User: The target is an HTH marR-type domain-containing protein from Katanobacteria.

Target sequence: MGKTREQSIQMLLEKLACIFRTVASNTEFPFKQNHLNKTQAHILFFVARSKNDIAVKDLAKALKITSGAVTQYLNELVTKGLVKREEDQKDRRILKITLTESTKKHFETFKKVYFSAVCPLFADLADGEINQIAALLGKIRTDF

Starting nanobody, numbered sequentially: EVQLVESGGGLVQAGGSLRLSCVASGITISGKIMAWYRQPPGNERDWVATITKLGTNYADSVKGRFTVSRDNAKNTLYLQMNSLEPEDTATYYCWDFAYDIWGQGTLVTVSS

The predicted pose of the binder on its target:
């Protein structure tokens, strides 16, 4: 057999890193007009990807920064019209963070065009192979 | 500071052709992700075409009839529209991916 489990895991991680770098080099960071820093962009995309209500504590935990720091970044994103704070209907002590309607529309526009930019990178894979890769990657734990 | 200005729209008979232009200022469009969208009267904006470093992509409804290109020396994005149909009647918008900037649009009307 030629490879240890450690060698195979290392090869996988190196391949994933290469893929992500290639994707990044063939797309652009959106929202350049808004002059976002890396943390603000991370917050924005985290909120955009979330299927559940997001509170400040969720962002603090995910980004591994204080709730005070999150609040500061959120104030700037609110001022820029990218996100808004709303009271949670189930617990009015909690403020949930959502995208503004204009930002939601931008992400829909973004999604369509972003896909056009990255799809050619996968041209040598059949749809079934893409699905198999996604299923296998889904077995990797990311909830630590 | 980043601006996109579309032009070249007008009235054209079905089967005809038009070339739209989108002049950019405040950015250099070479290698950038740019797109054309259109908004038919009374409807939402629909994606038409995208140009990236890797090539171009088109909505099924325009594939084979429309071509997106750019002239880097003129900092201008083009949409060549051939074999126009009444269903192509819309306001056409140029869009920059990174800045999320739209032009003001240029109206294309295709008569029967």
């Amino acid at each position: 057999m030629g490879k240890t489990r450690e060698q195979s895991i290392q090869m996988l991680l190196e391949k994933l890193a290469c893929i992500f770098r290639t994707v990044a080099s063939n797309t652009e960071f959106p929202f350049k007009q808004n002059h976002l820093n890396k943390t603000q962009a991370h917050i924005l995309f985290f909120v955009a990807r979330s299927k559940n209500d997001i509170a400040v504590k969720d962002l603090a935990k995910a980004l591994k920064i204080t709730s005070g720091a999150v609040t500061q970044y959120l104030n700037e994103l609110v001022t820029k019209g990218l996100v808004k704070r709303e009271e949670d209907q189930k617990d009015r002590r909690i403020l949930k963070i959502t995208l503004t309607e204009s930002t939601k529309k931008h992400f829909e526009t973004f999604k369509k065009v972003y896909f056009s930019a990255v799809c050619p990178l996968f041209a040598d894979l059949a749809d079934g192979e893409i699905n198999q890769i996604a299923a296998l990657l889904g077995k990797i734990r990311t909830d630590f | 500071e980043v601006q996109l200005v579309e032009s070249g729209g007008g009235l054209v008979q079905a089967g005809g052709s038009l070339r739209l232009s989108c002049v950019a200022s405040g950015i250099t469009i070479s290698g950038k992700i740019m797109a054309w969208y259109r908004q038919p009267p009374g409807n939402e904006r629909d994606w038409v075409a995208t140009i990236t470093k890797l090539g171009t992509n088109y909505a099924d409804s325009v594939k084979g009839r429309f071509t997106v290109s750019r002239d880097n020396a003129k900092n201008t994005l083009y949409l060549q529209m051939n074999s126009l149909e009444p269903e192509d009647t819309a306001t056409y918008y140029c869009w920059d991916f990174a800045y999320d900037i739209w032009g003001q649009g240029t109206l294309v009307t295709v008569s029967s």

Expert: Every structure and outcome here is a computed prediction, with no laboratory measurement behind it.

User: In CDR2, binder L54 rests on target N26 and L121, and binder N57 on target S116. Is L54A/N57P predicted to weaken binding?

Expert: No, it is about unchanged, so the starting design remains the running best. A54 only grazes the target and P57 still meets target S116, suggesting neither original side chain is essential.

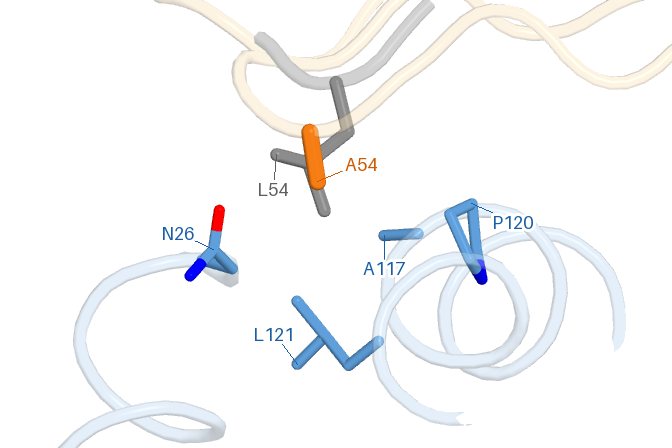
L54A near target N26, A117, P120 and L121, with the old side chain gray, the new one orange and target residues blue. Dashes in these pictures mark polar contacts in a single prediction; some don't hold up in repeat predictions, and the text doesn't count them.

User: Binder T52 touches target A117, while F97 in CDR3 lies against target E28, F110, V113 and Y114. Can T52S/F97M be regarded as beneficial?

Expert: Yes, the predicted gain is large, making this the running best. S52 hydrogen-bonds to the target's A117 backbone, M97 keeps most of the ring's contacts, and binder T50 gains a hydrogen bond to target S116. A smaller residue and a more flexible one may let the binder settle closer, though their contributions cannot be separated.

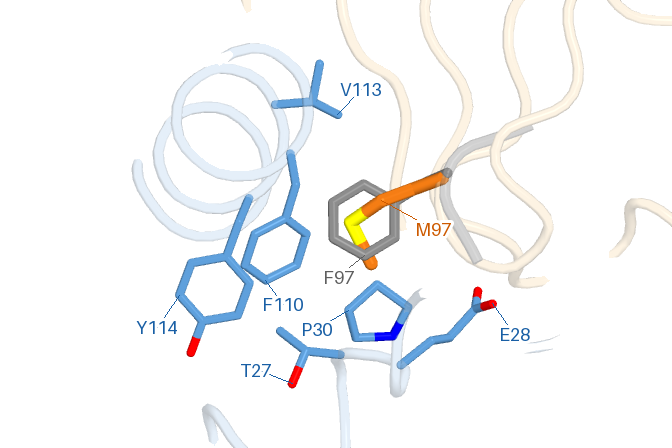
F97M among target E28, F110, V113 and Y114.

User: Binder K53 now contacts target N26, and binder D100 contacts target H106. Is the predicted effect of K53R/D100A positive, negative or null?

Expert: Positive, and both mutations carry forward. R53 hydrogen-bonds to target N26, A100 hardly reaches the target, and binder W95 and M97 add contacts with target F110 and V113, respectively. Arginine's branched polar tip may suit the asparagine, though removing the acid could also help.

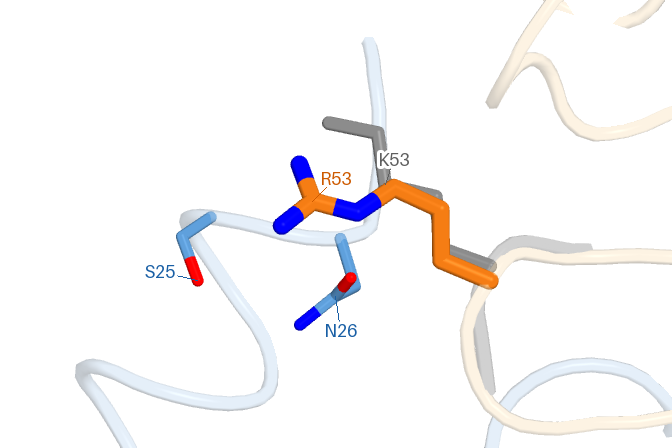
K53R beside target S25 and N26.

User: Binder I33 in CDR1 sits against target T27 and A117, and binder Y99 against target K32 and Q33. Does I33Y/Y99V show enhanced predicted affinity over the running best?

Expert: No, it is greatly diminished, and no reliable pose emerges. Tyrosine may crowd position 33, or valine may be too short at 99, but there are no contacts to check.

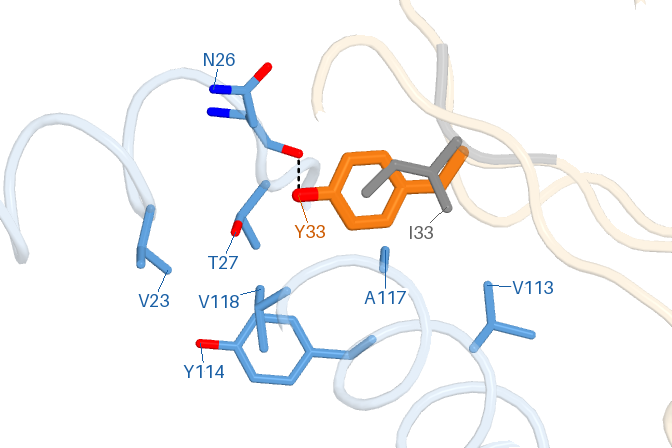
I33Y with target T27, V113 and A117.

User: Binder L54 touches target N26 and V118, while binder I101 grazes target Q33. Does L54F/I101V improve predicted binding?

Expert: No, it is neither better nor worse, and the running best stands. F54 additionally reaches target T22 and L121, while V101 has no lasting contact. With both alanine and phenylalanine tolerated, size seems to matter little at 54.

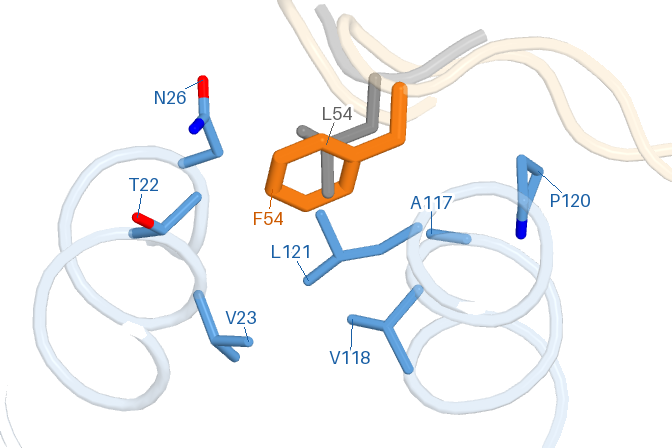
L54F near target T22, N26, V118 and L121.

User: Binder S52 bonds to the target's A117 backbone. Binder A98 touches target E28 and pairs its backbone with target F31 and K32. Is S52V/A98W predicted to weaken binding?

Expert: Yes, severely, leaving no trustworthy pose. Both positions lie close to the target's backbone, so added bulk at either could obstruct binding. Valine also lacks serine's hydroxyl.

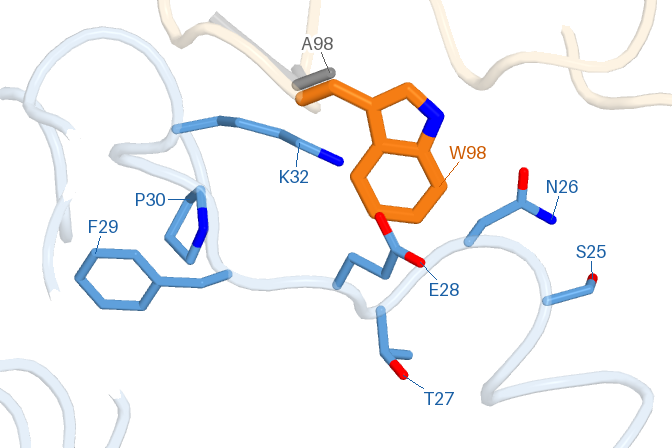
A98W beside target E28, F29, P30 and K32.

User: Binder G55 just brushes target P120, and binder Y99 lies on target K32 and Q33. Can G55R/Y99I be regarded as beneficial?

Expert: No, it is predicted to be highly detrimental, and the binder shifts pose. R55 meets target D124, L125 and A126, while I99 has no stable contact. Losing the tyrosine may loosen CDR3, or arginine may favor the other placement.

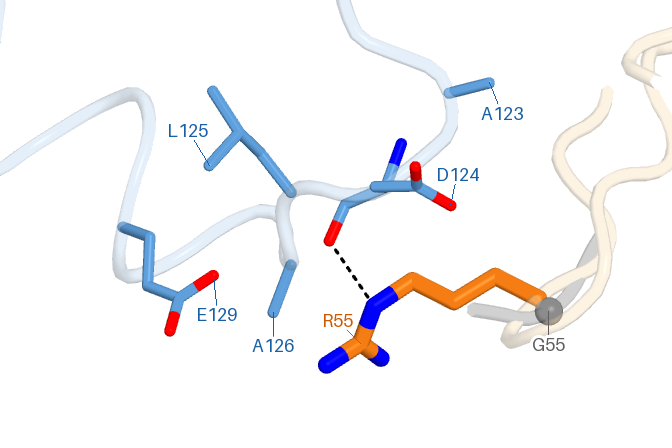
G55R near target D124, L125 and A126, with the old binder laid onto the new pose.

User: Binder S52 and R53 hydrogen-bond to target A117 and N26, respectively. Is the predicted effect of reverting both, S52T/R53K, positive, negative or null?

Expert: Negative, so both stay. T52 bonds to target N26 instead, K53 merely touches target S25, and binder I33 and T50 lose contact with target A117. The serine and arginine together appear to seat CDR2 better.

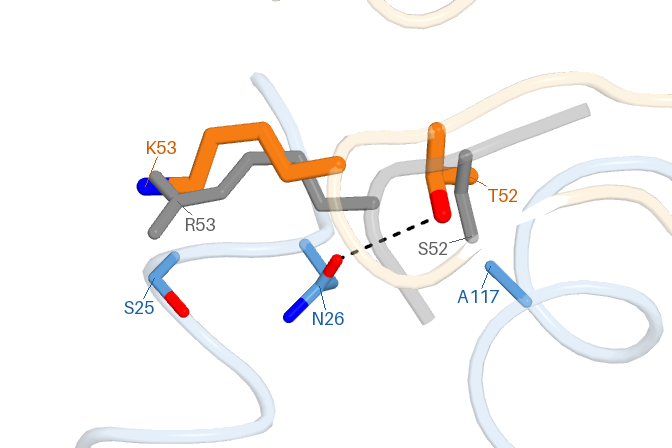
S52T/R53K near target S25, N26 and A117.

User: Binder S52 sits at target A117, and binder W95 covers target T109, F110 and V113. Does S52M/W95Q show enhanced predicted affinity?

Expert: No, it is sharply diminished, with no dependable pose. Methionine may overfill position 52, while glutamine replaces a broad ring on a largely hydrophobic patch. Either could account for it.

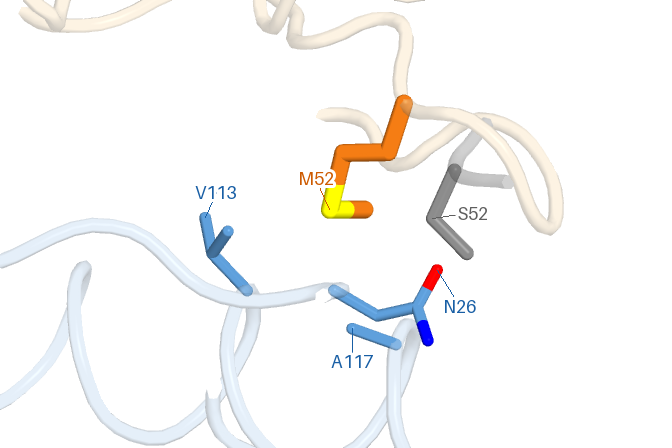
S52M near target N26, V113 and A117.

User: Binder A100 lightly touches target P30 and H106, and binder I101 skims target Q33. Does A100T/I101Q improve predicted binding?

Expert: No, it is about level, so neither is kept. T100 contacts target P30 and F31 and hydrogen-bonds to target Q33, while Q101 finds no steady partner. The contacts don't explain the lack of gain.

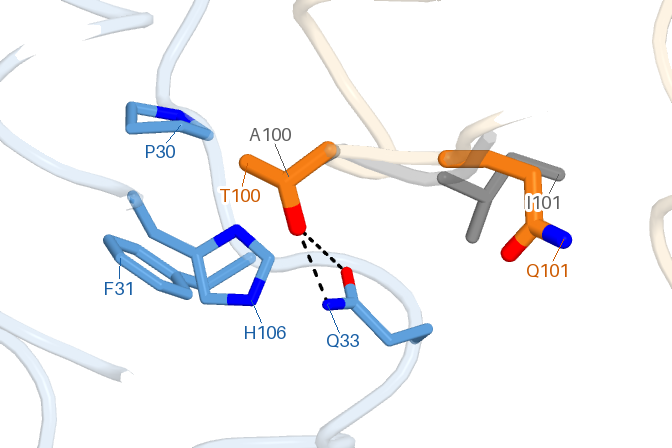
A100T/I101Q near target P30, F31, Q33 and H106.

User: Binder T50 bonds to target S116 and touches target A117, while binder R53 bonds to target N26. Is T50S/R53K predicted to weaken binding?

Expert: Yes, it comes out weaker. S50 keeps its hydrogen bond but loses the packing, and K53 touches target N26 without bonding. Both reversions to lysine accompany a decline, which points toward arginine without isolating it.

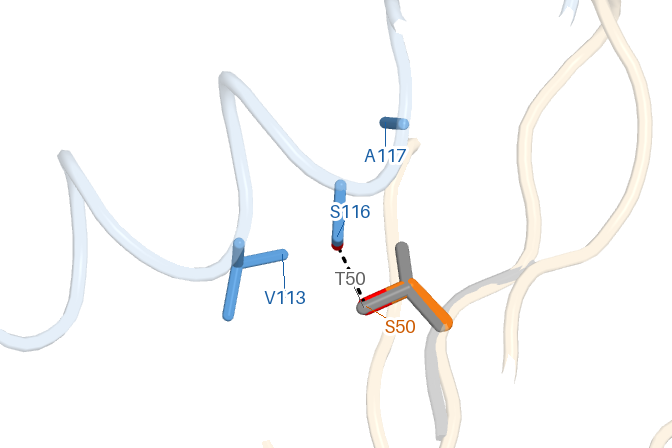
T50S near target V113, S116 and A117.

User: Binder I33 contacts target T27 and A117, and binder T50 bonds to target S116. Can I33L/T50V be regarded as beneficial?

Expert: No, it is predicted to be detrimental. Both new residues touch target V113 and A117, but valine cannot bond to target S116, and binder S52 switches from target A117 to N26. Extra hydrophobic contact may not repay the lost hydroxyl, or leucine may fit less well.

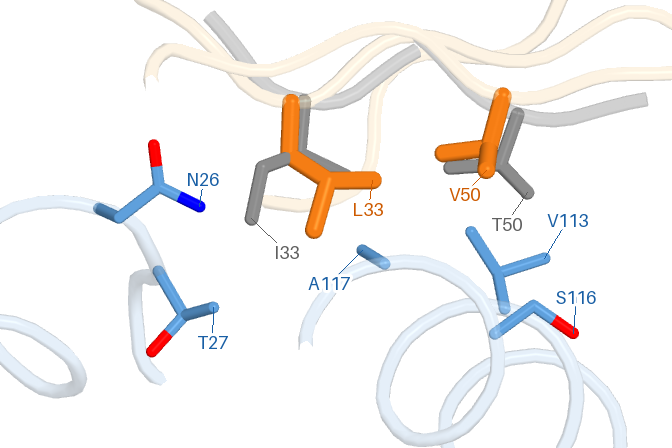
I33L/T50V near target T27, V113, S116 and A117.

User: Binder G55 only skims target P120, as binder A100 does target P30 and H106. Is the predicted effect of G55I/A100N positive, negative or null?

Expert: Positive, and this becomes the running best. I55 rests on target A117, N100 hydrogen-bonds to target H106, and binder I33 and T50 shift from target A117 to V113. Isoleucine plausibly covers nonpolar surface while asparagine bonds without aspartate's charge, and either could supply the gain.

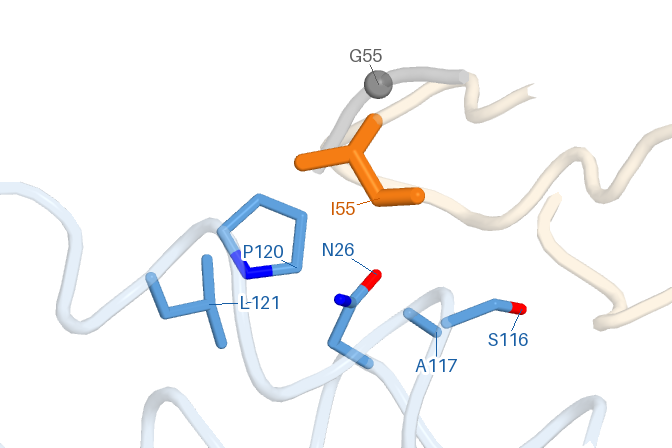
G55I near target S116, A117 and P120.

User: Binder I33 touches target V113 and bonds through its backbone to target E28. Binder A98 touches target E28 and pairs backbones with target K32. Does I33P/A98P show enhanced predicted affinity?

Expert: No, it is comparable, so the running best holds. P98 preserves the backbone pairing. P33 touches target T27 and E28 but loses the hydrogen bond, perhaps offset by a new salt bridge from binder K32 to target E28.

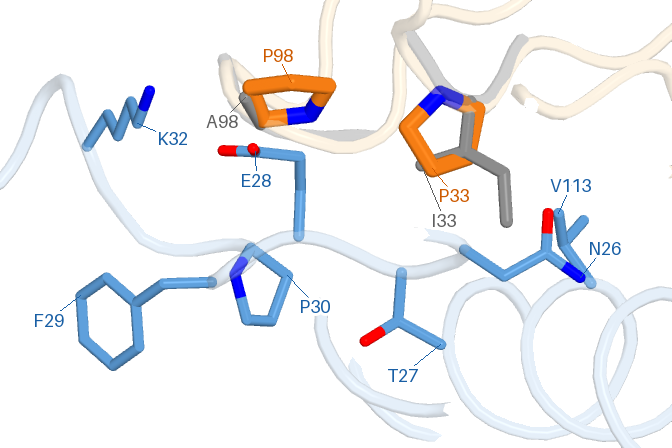
I33P/A98P near target T27, E28 and K32.

User: Binder G31 grazes target E28, and binder I33 contacts target E28 and V113. Does G31P/I33L improve predicted binding?

Expert: No, it is a regression. P31 still only grazes target E28, while L33 adds target T27 and A117 but loses the backbone bond. Since P33 also lost that bond without a decline, leucine's shape or stiffening at 31 seems a likelier cause.

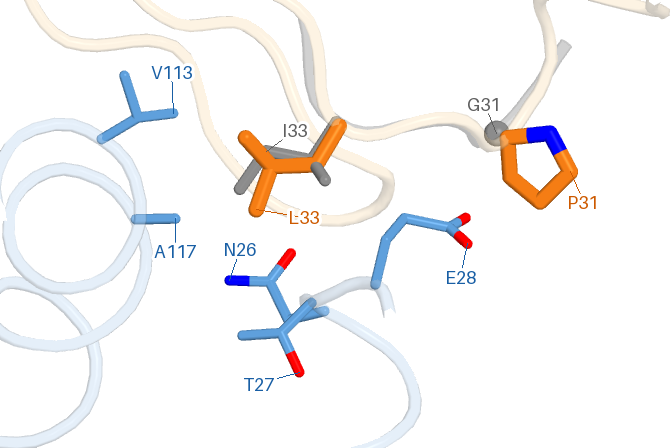
G31P/I33L near target T27, E28, V113 and A117.

User: Binder K32 touches target E28 and lies near the like-charged target K32. Binder Y99 rests on target K32 and Q33. Is K32L/Y99E predicted to weaken binding?

Expert: Yes, it is weaker, and neither is kept. L32 has no persistent contact, E99 scarcely reaches the tyrosine's partners, and binder I33 loses its bond to target E28. Lost packing apparently outweighs any better charge match.

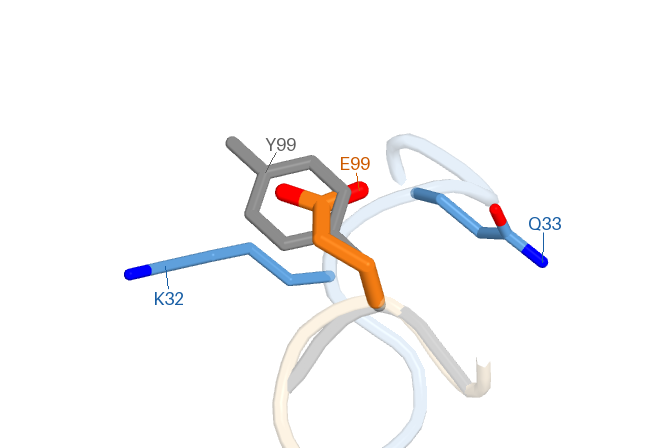
Y99E beside target K32 and Q33.

User: Which design is best overall, and what does this target want?

Expert: The best carries T52S/K53R/G55I/F97M/D100N and is predicted to bind far better than the start, in a confident pose.

Its sequence: EVQLVESGGGLVQAGGSLRLSCVASGITISGKIMAWYRQPPGNERDWVATISRLITNYADSVKGRFTVSRDNAKNTLYLQMNSLEPEDTATYYCWDMAYNIWGQGTLVTVSS

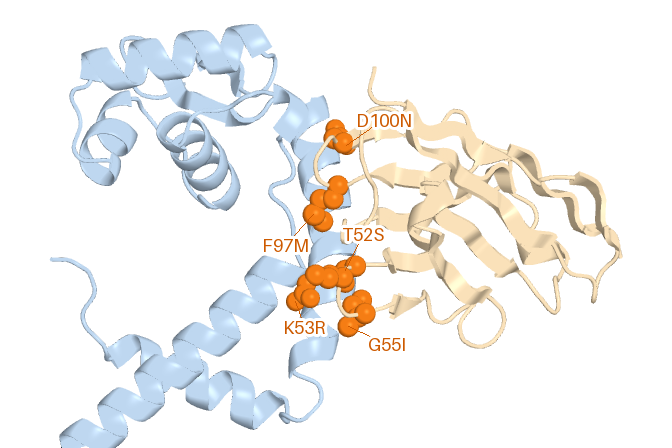
The final complex, with the target pale blue, the binder pale orange and side chains that differ from the start as orange spheres.

The predictions favor hydrophobic cover for the target's helical patch of T109, F110, V113 and Y114, supplied by binder W95 and flexible M97 with framework Y37 and W102. Nearby, they favor binder I55 on target A117 and the hydroxyl of binder T50 at target S116. Small S52 and long, polar R53 on the binder engage target S25 and N26.

Along the target's E28 to Q33 stretch, they favor binder K32, isoleucine or proline at 33, compact alanine or proline at 98, and tyrosine at 99. Neutral binder N100 suits target H106, while binder positions 54, 57 and 101 appear tolerant.

Designs fare worse with anything larger than serine at 52, lysine restored at 53, leucine or tyrosine at 33, tryptophan at 98, or replacement of T50, W95 or Y99. Because mutations come in pairs, these single-position preferences remain inferences.